How do you grip a surface that is part oil and part salt? This site on an acylphosphatase from Methanosarcinaceae sets hydrophobic strand residues beside a loop carrying both positive and negative charge. A binder has to cover the first and give the second polar partners in exchange for the water it displaces.

The target sequence: MTTEETVRAKIFVSGRVQGVGFRRFAKNAAERFGVDCNPINLRDGRVFVLAEGRQESLELLINELRKGPTFAHVEYVDVTFEKALGNVYELS

The starting binder, an antibody Fv: VH: EVTLKESGPALVKPTQTLTLTCTFSGFSLSISDLSFGWIRQPPGKALEWLANILLNGRKLYNPSLKNRLTISKDTSKNQVVLTMTNMDPVDTATYYCAREDVDAFDVWGQGTMVTVSS VL: DIQMTQSPSSLSASVGDRVTITCLASEDINKALAWYQQKPGKAPKLLIYAADILESGVPSRFSGSGSGTDYTLTISSLQPEDFATYYCQQSYSDSDTFGGGTKVEIK

The two are predicted to dock like this:
Amino acid sequence: MTTEETVRAKIFVSGRVQGVGFRRFAKNAAERFGVDCNPINLRDGRVFVLAEGRQESLELLINELRKGPTFAHVEYVDVTFEKALGNVYELS
Amino acid sequence: EVTLKESGPALVKPTQTLTLTCTFSGFSLSISDLSFGWIRQPPGKALEWLANILLNGRKLYNPSLKNRLTISKDTSKNQVVLTMTNMDPVDTATYYCAREDVDAFDVWGQGTMVTVSS
Amino acid sequence: DIQMTQSPSSLSASVGDRVTITCLASEDINKALAWYQQKPGKAPKLLIYAADILESGVPSRFSGSGSGTDYTLTISSLQPEDFATYYCQQSYSDSDTFGGGTKVEIK
Repeated sequence: MTTEETVRAKIFVSGRVQGVGFRRFAKNAAERFGVDCNPINLRDGRVFVLAEGRQESLELLINELRKGPTFAHVEYVDVTFEKALGNVYELS
Repeated sequence: EVTLKESGPALVKPTQTLTLTCTFSGFSLSISDLSFGWIRQPPGKALEWLANILLNGRKLYNPSLKNRLTISKDTSKNQVVLTMTNMDPVDTATYYCAREDVDAFDVWGQGTMVTVSS
Repeated sequence: DIQMTQSPSSLSASVGDRVTITCLASEDINKALAWYQQKPGKAPKLLIYAADILESGVPSRFSGSGSGTDYTLTISSLQPEDFATYYCQQSYSDSDTFGGGTKVEIK
């Protein structure tokens, strides 16, 4: 089933996370774990990361996002899992 | 499930101040952790953005209306409040409140019609 | 202030048609654009955010594309429930702006 094999994560990263290379960091981490992601800076100062992949690989990505790049200060990470739609890869 | 409901007067006289309240209800969610906006729509016309209050406390206002608008949160009542001063008949519209998620309004109230007439 | 020019203002189409709606921003908005559907007497409904990300629960016949100043909403095969007015909205600046709307009517 698609939910057992592939899921979607909506990830919100809070803290000093914009202007510190966070989006590049997120894409590099996703590539290492075989997950596609689309990182977006939000007007409220958070970084939004939409990602799809195996649950196990998404958890690895989320753990890396909690660390963040060198000059980031990640305060917390909110994650919601949803049914995979497949359009993350095709639309970005 | 997040739901939003607008409330306020249906009829306002010119020059009066309009106060609209958006009541948020949602399981286990706090209004302080959410971003909201107000949008209006005159009958038969396009949507017009009024104001946002973001979860980090920033307030954003439509620049053409900003001296007339005040947006705030009342966390004790789970409410977002919009005040608009010096109402005029051209301000007749349906007023919506909405939640902002990924820089977009993903949950909308049903809207409340406000008529400004002498 | 960023202006959004939405075109066409109205169109007539048949069930099964491919429909394309365009929004042009007065300056680069870096994909900070959403698309909404509104039926008469109802609140708008979010379809697409960040220019090309489909909102959960929205049918896959809806898609968004574009970058810079030019953005497009496409309905690949129009269904009876898709007759509505569509709006774009930029969120790049600290002053949101909606397009003027596109009314999609039955032919």

Numbering runs sequentially along each chain rather than by an antibody scheme. Each step makes substitutions in the parent sequence, meaning the best design so far. All structures and outcomes here are a model's predictions, not laboratory measurements.

Do heavy-chain Asn56Asp and light-chain Asp96Arg affect how the antibody binds?

Prediction: They seem to, and binding weakens sharply. In the parent sequence, Asn56 hydrogen-bonds to the backbone of target Asp44, and Asp96 forms a salt bridge with target Arg43. The variant cannot be placed reliably. Repulsion is a plausible cause, since each substitution would bring like charges together.

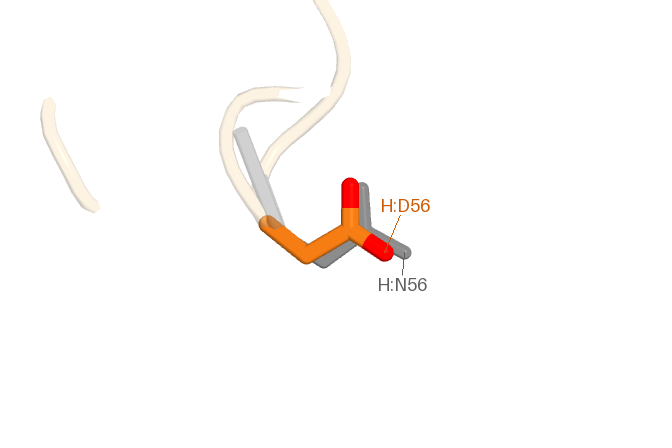
Heavy-chain Asn56Asp is shown with the old binder laid onto the new pose, old side chain gray and new orange, with no target residue (blue in other close-ups) near enough to draw. Throughout, dashed lines are the polar contacts of just the one model drawn; a bond that most other predictions lack is treated as absent in the text.

Would heavy-chain Ser35Asn with light-chain Asp96Trp make binding weaker or stronger?

Prediction: Much weaker, most likely. Ser35 only grazes target Asp44, while Asp96 pairs with target Arg43. No dependable pose emerges. Tryptophan is bulky and cannot make that salt bridge, which may matter, though the asparagine could contribute too.

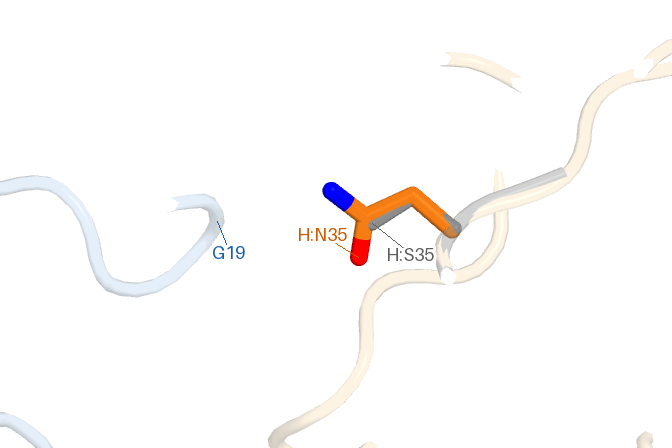
Heavy-chain Ser35Asn appears near target Gly19, with the old binder overlaid on the new pose.

Is the combination of heavy-chain Leu60Asp, heavy-chain Asp103Ala and light-chain Ser56Gly harmful or helpful?

Prediction: Very harmful, apparently. Leu60 and Ser56 are peripheral, but Asp103 in CDR-H3 rests against target Leu42 and engages both the charge and the backbone of target Arg43. Alanine lacks the carboxylate for this, making it the likeliest reason the variant's pose is uncertain.

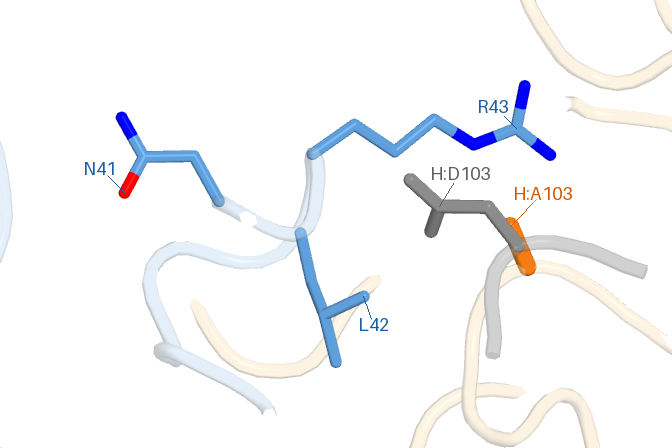
Heavy-chain Asp103Ala is shown beside target Asn41, Leu42 and Arg43.

True or false: light-chain Ser91Glu and Ser93Gln change binding very little?

Prediction: False; binding deteriorates badly. Both CDR-L3 serines hydrogen-bond to target Arg43 through their backbones. Longer side chains could keep such bonds in principle, so the old contacts do not explain why the variant lacks a convincing pose.

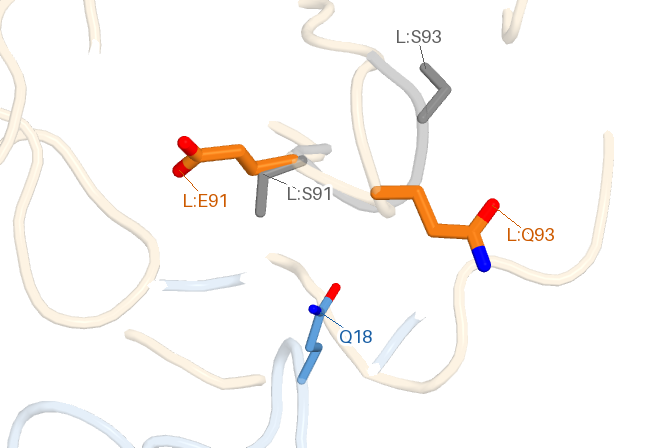
Light-chain Ser91Glu and Ser93Gln appear with target Gln18, the old binder laid onto the new pose.

Would heavy-chain Ser35Asp and Leu54Phe make a stronger or a weaker candidate?

Prediction: Far weaker, it seems. Leu54 lies against target Arg43 and Asp44, and Ser35 sits just within reach of Asp44. With no trustworthy new pose, we can only infer that the added acid repels Asp44 or the ring crowds the loop.

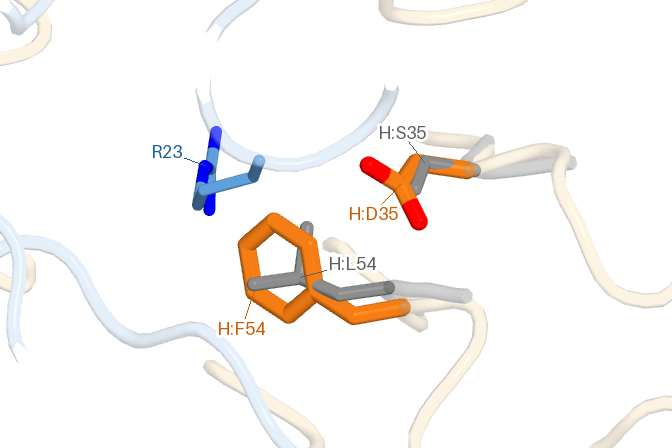
Heavy-chain Ser35Asp and Leu54Phe appear with target Arg23, the old binder overlaid on the new pose.

Does a variant with heavy-chain Leu60Thr and light-chain Ser93Asp outperform the parent sequence?

Prediction: No, it underperforms by a wide margin. Leu60 brushes target Arg43, and the Ser93 backbone hydrogen-bonds to it. The variant finds no clear placement, and the cause is unresolved. The starting design remains the parent sequence.

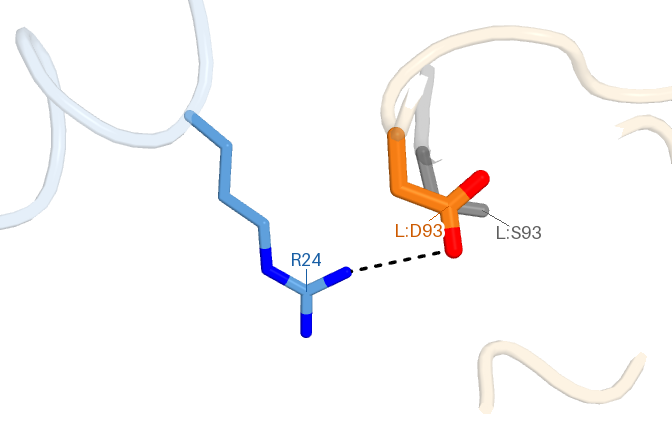
Light-chain Ser93Asp appears with target Arg24, the old binder laid onto the new pose.

Do heavy-chain Asp33Lys and Asp101Phe make a difference to binding?

Prediction: They seem to, and binding improves. Asp101 makes a salt bridge with target Lys10 and touches target Phe12. Phenylalanine gives up the bridge and lies against both, probably suiting the aromatic ring and the lysine's hydrocarbon stem. Position 33 has no lasting contact either way, although its charge reversal could act at a distance. Both substitutions enter the parent sequence.

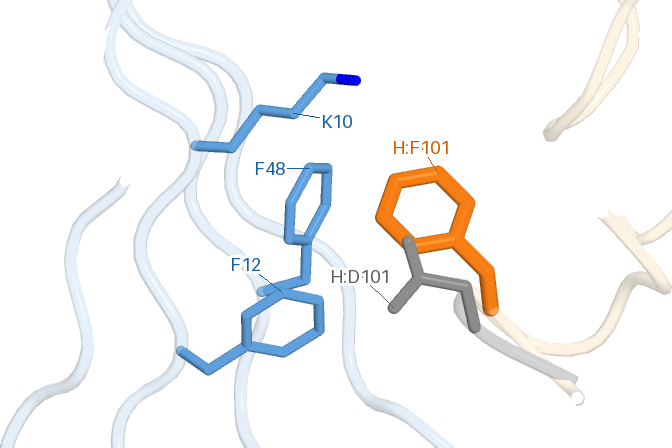
Heavy-chain Asp101Phe is shown with target Lys10, Phe12 and Phe48.

Would light-chain Ile53Tyr and Asp96Tyr give weaker binding than the parent sequence, or stronger?

Prediction: Much weaker, most likely. Tyr53 keeps the contact with target Leu50, reaches target Leu91 and hydrogen-bonds to target Asn38. But Tyr96 merely leans on target Arg43, where aspartate forms a salt bridge. Heavy-chain Glu100 and Arg58 also lose their bonds to that arginine, and Arg58 brings a like charge close. The disruption there appears to outweigh the gains.

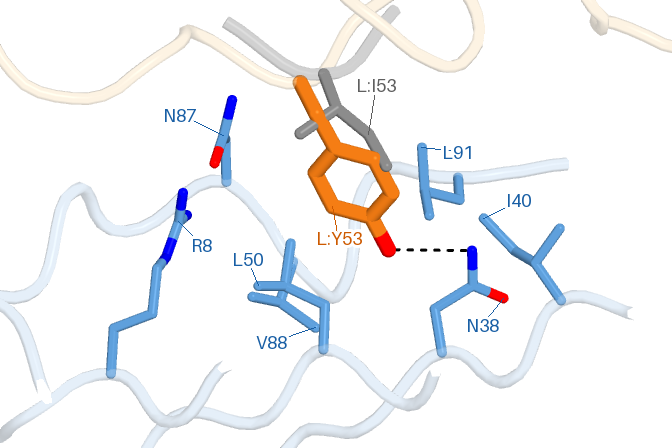
Light-chain Ile53Tyr is shown among target residues including Asn38, Leu50 and Leu91.

Is heavy-chain Leu60Phe with light-chain Ser56Gly and Ser91Tyr harmful or helpful?

Prediction: Harmful, apparently. In the current parent sequence, Ser56 hydrogen-bonds to target Glu82, and glycine loses that bond. Phe60 drifts out of contact, while position 91 goes from grazing target Arg43 to a backbone hydrogen bond with it. The missing serine hydroxyl is one possible cause.

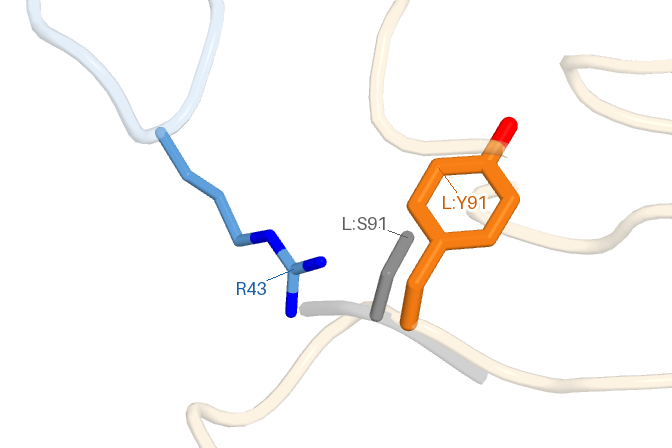
Light-chain Ser91Tyr is shown beside target Arg43.

True or false: heavy-chain Phe101Gln and Val102Leu, with light-chain Ser91Gln, leave binding much as it is?

Prediction: False; binding deteriorates greatly. Gln101 keeps target Phe12 but trades contact with target Lys10 for a hydrogen bond to target Arg46. Leu102 meets the same hydrophobic residues as valine. Gln91 gains bonds to target Arg43, while heavy-chain Arg58 loses its own. The new polar contacts may be poor compensation for the lost ring and altered fit.

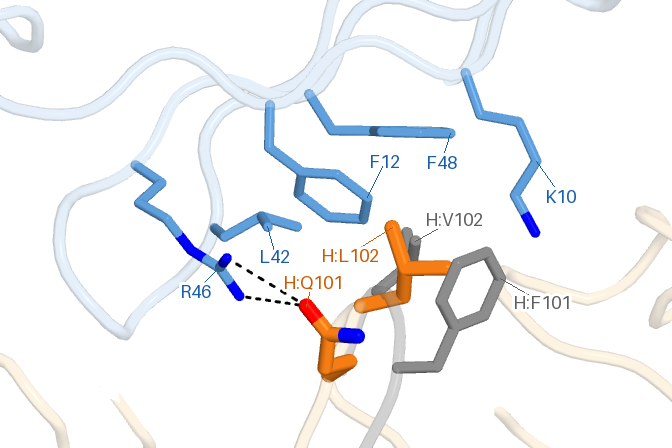
Heavy-chain Phe101Gln and Val102Leu are shown with target Lys10, Phe12, Leu42, Arg46 and Phe48.

Would heavy-chain Asn52Tyr and light-chain Asp52Met yield a stronger or a weaker candidate?

Prediction: Neither; it seems equivalent. Both original residues only skim the target. The tyrosine hydrogen-bonds to target Arg43 and the methionine settles against target Tyr89 and Glu90, but heavy-chain Glu100 loses its salt bridge to Arg43. Gains and losses may cancel, and neither substitution is kept.

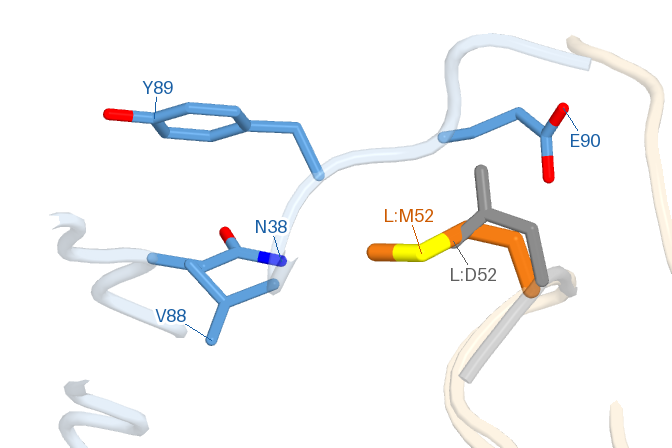
Light-chain Asp52Met is shown with target Asn38, Val88, Tyr89 and Glu90.

Does heavy-chain Leu54Gln with light-chain Leu54Tyr and Asp96Trp beat the parent sequence?

Prediction: No, it falls far short. The heavy-chain leucine rests on target Arg43 and Asp44, whereas the light-chain leucine hardly reaches target Arg8 and Leu85. The new pose is unreliable. Removing the salt bridge between Asp96 and Arg43 is again a suspect.

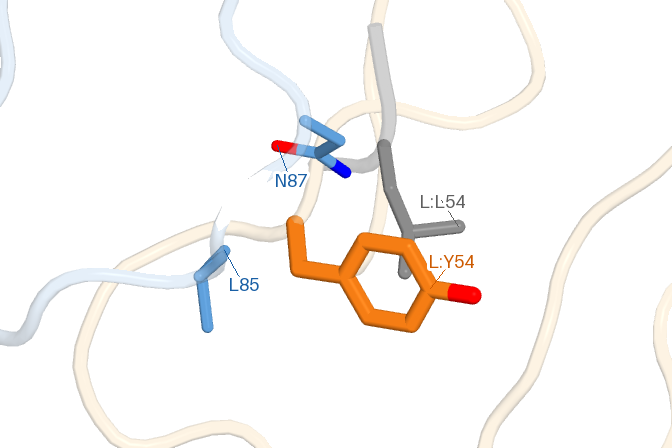
Light-chain Leu54Tyr is shown near target Leu85 and Asn87.

Does heavy-chain Glu100Ile, together with light-chain Asn30Asp and Asp52Ser, affect binding?

Prediction: It seems to, and binding improves. Ile100 gives up a salt bridge with target Arg43, and neither it nor Asp30 keeps a steady contact. Position 52 shifts from brushing target Tyr89 to brushing target Asn87, Glu90 and Leu91. These contacts do not explain the gain, but they suggest that the Glu100 bridge is dispensable. All three substitutions join the parent sequence.

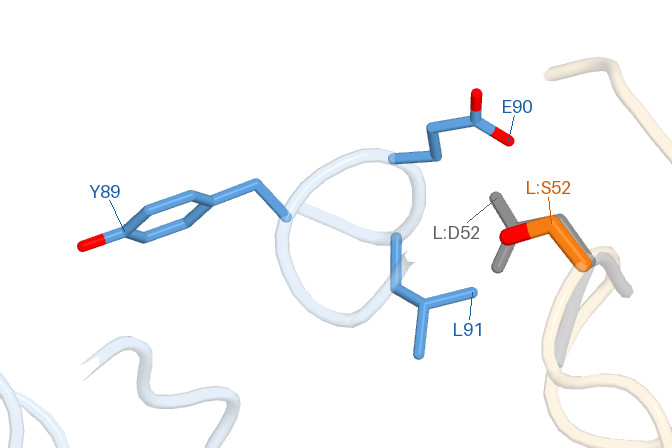
Light-chain Asp52Ser is shown with target Tyr89, Glu90 and Leu91.

Would heavy-chain Leu55Trp and Arg58Lys leave binding weaker or stronger?

Prediction: Weaker, most likely. Tryptophan retains leucine's contacts with target Asp44 and Arg46, adds target Ser14 and hydrogen-bonds to Asp44. Lysine, however, loses arginine's hydrogen bond to the backbone of target Arg43. That bond may be worth more than the added surface, or the large ring may fit awkwardly.

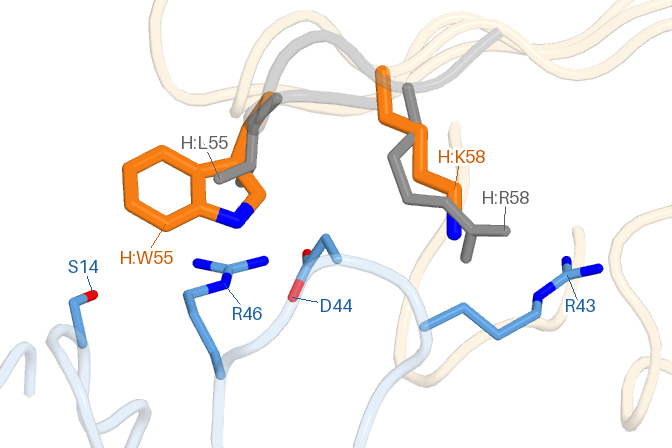
Heavy-chain Leu55Trp and Arg58Lys are shown with target Ser14, Arg43, Asp44 and Arg46.

Are light-chain Ser56Lys, Ser91Glu and Ser93Glu together harmful or helpful?

Prediction: Harmful, apparently. The charges look complementary, yet none forms a salt bridge. The glutamates simply keep the backbone hydrogen bonds that the serines make to target Arg43. Lys56 loses serine's hydrogen bond to target Glu82, which may account for some of the decline.

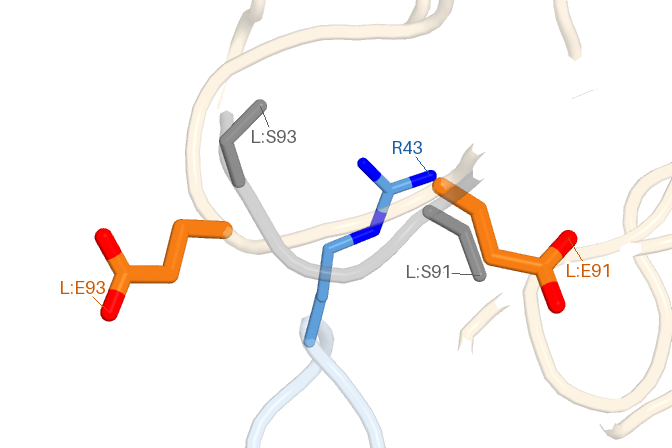
Light-chain Ser91Glu and Ser93Glu are shown beside target Arg43.

True or false: heavy-chain Asn56Gln and Val102Ile, with light-chain Asp94Glu, change binding very little?

Prediction: False; binding deteriorates steeply, though each side chain grows by only one carbon. Ile102 still meets target Phe12, Leu42 and Phe48, and position 94 stays marginal. The clearest change is that Gln56 loses asparagine's hydrogen bond to the backbone of target Asp44, suggesting that the amide needs just the right reach.

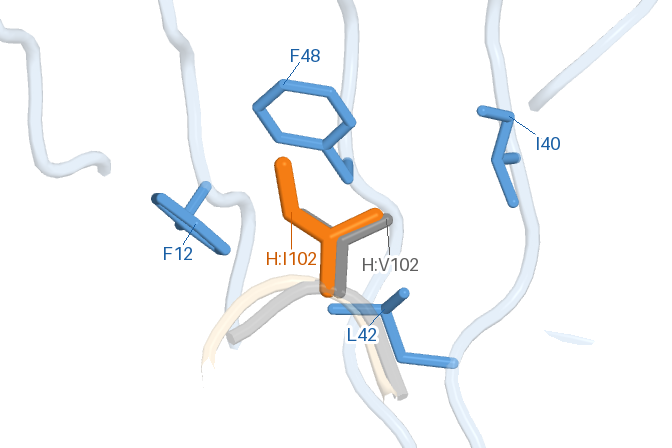
Heavy-chain Val102Ile is shown with target Phe12, Ile40, Leu42 and Phe48.

Would heavy-chain Asp103Pro and light-chain Asp96Ser produce a stronger or a weaker candidate?

Prediction: Far weaker, it seems. Both aspartates form salt bridges with target Arg43, and neither replacement can. Proline may also distort CDR-H3. The model finds no credible arrangement for the complex.

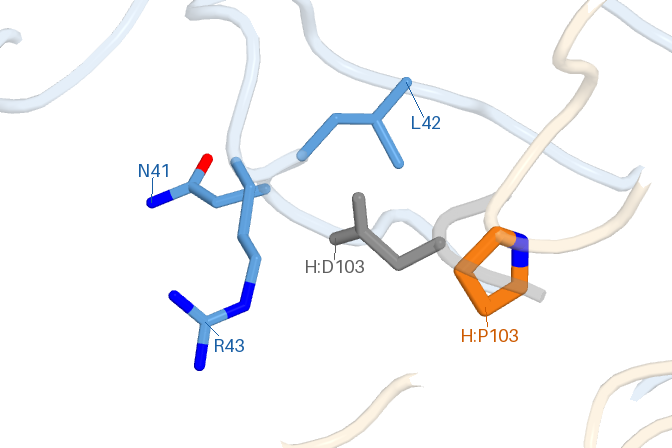
Heavy-chain Asp103Pro is shown with target Asn41, Leu42 and Arg43.

Do heavy-chain Leu60Trp and Asp103Val, with light-chain Ser52Lys, outperform the parent sequence?

Prediction: No, they underperform severely. Lys52 makes firmer contact with target Glu90 and Leu91, and Trp60 has no steady partner. Val103 only grazes target Ile40 and Leu42, abandoning aspartate's hold on target Arg43. That loss probably dominates.

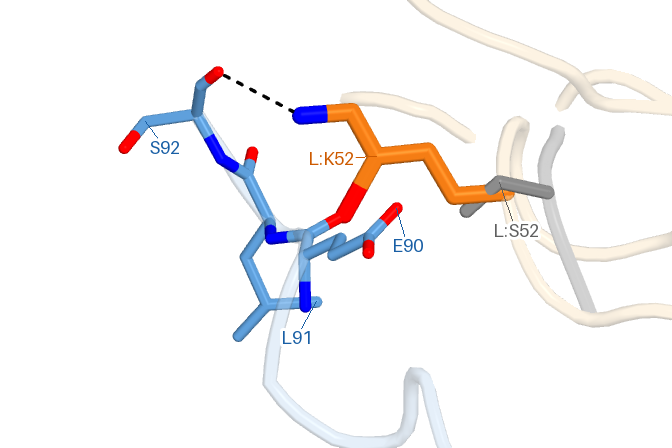
Light-chain Ser52Lys is shown with target Glu90, Leu91 and Ser92.

The best design overall carries heavy-chain Asp33Lys, Glu100Ile and Asp101Phe, plus light-chain Asn30Asp and Asp52Ser. It is predicted to bind far better than the start, with moderate confidence in the modelled interface.

Its sequence: VH: EVTLKESGPALVKPTQTLTLTCTFSGFSLSISKLSFGWIRQPPGKALEWLANILLNGRKLYNPSLKNRLTISKDTSKNQVVLTMTNMDPVDTATYYCARIFVDAFDVWGQGTMVTVSS VL: DIQMTQSPSSLSASVGDRVTITCLASEDIDKALAWYQQKPGKAPKLLIYAASILESGVPSRFSGSGSGTDYTLTISSLQPEDFATYYCQQSYSDSDTFGGGTKVEIK

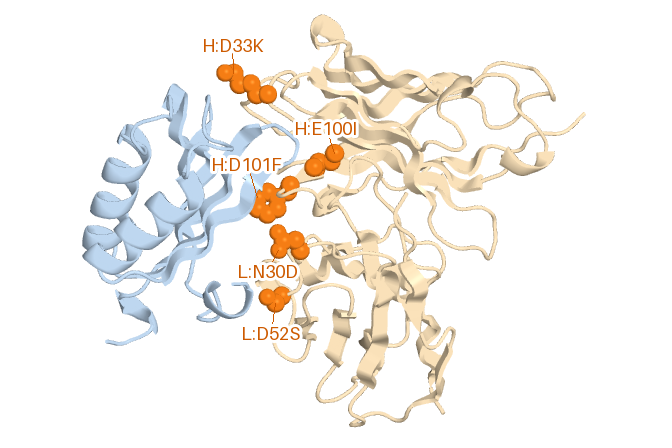
The whole final complex is shown with the target pale blue, the binder pale orange and the side chains that differ from the start as orange spheres.

So what does this target want? No substitution is tested alone, so each preference is an inference. Above all, the predictions favor a well-fitted polar cradle for target Arg43, with aspartates at heavy-chain 103 and light-chain 96. Every variant that replaces either fares far worse. Placement seems to matter more than total charge, since heavy-chain Glu100 can go, and variants with extra acids at light-chain 91 or 93 lose ground. Those two positions bond through their backbones, and small serines serve well.

Around that cradle, the predictions favor keeping the hydrogen bonds from heavy-chain Asn56 and Arg58 to the target loop's backbone, with heavy-chain Leu54 and Leu55 packed alongside. Farther off, they favor light-chain Ser56 as a partner for target Glu82.

Over the strands, the modelled preference is hydrophobic: heavy-chain Phe101 and Val102 cover the patch around target Phe12 and Phe48, and light-chain Ile53 meets target Leu50 and nearby Leu91. The predictions argue against placing like charges beside the target loop, assuming that a slightly longer side chain is equivalent, and buying extra contact at the edges by loosening the aspartates' hold on target Arg43.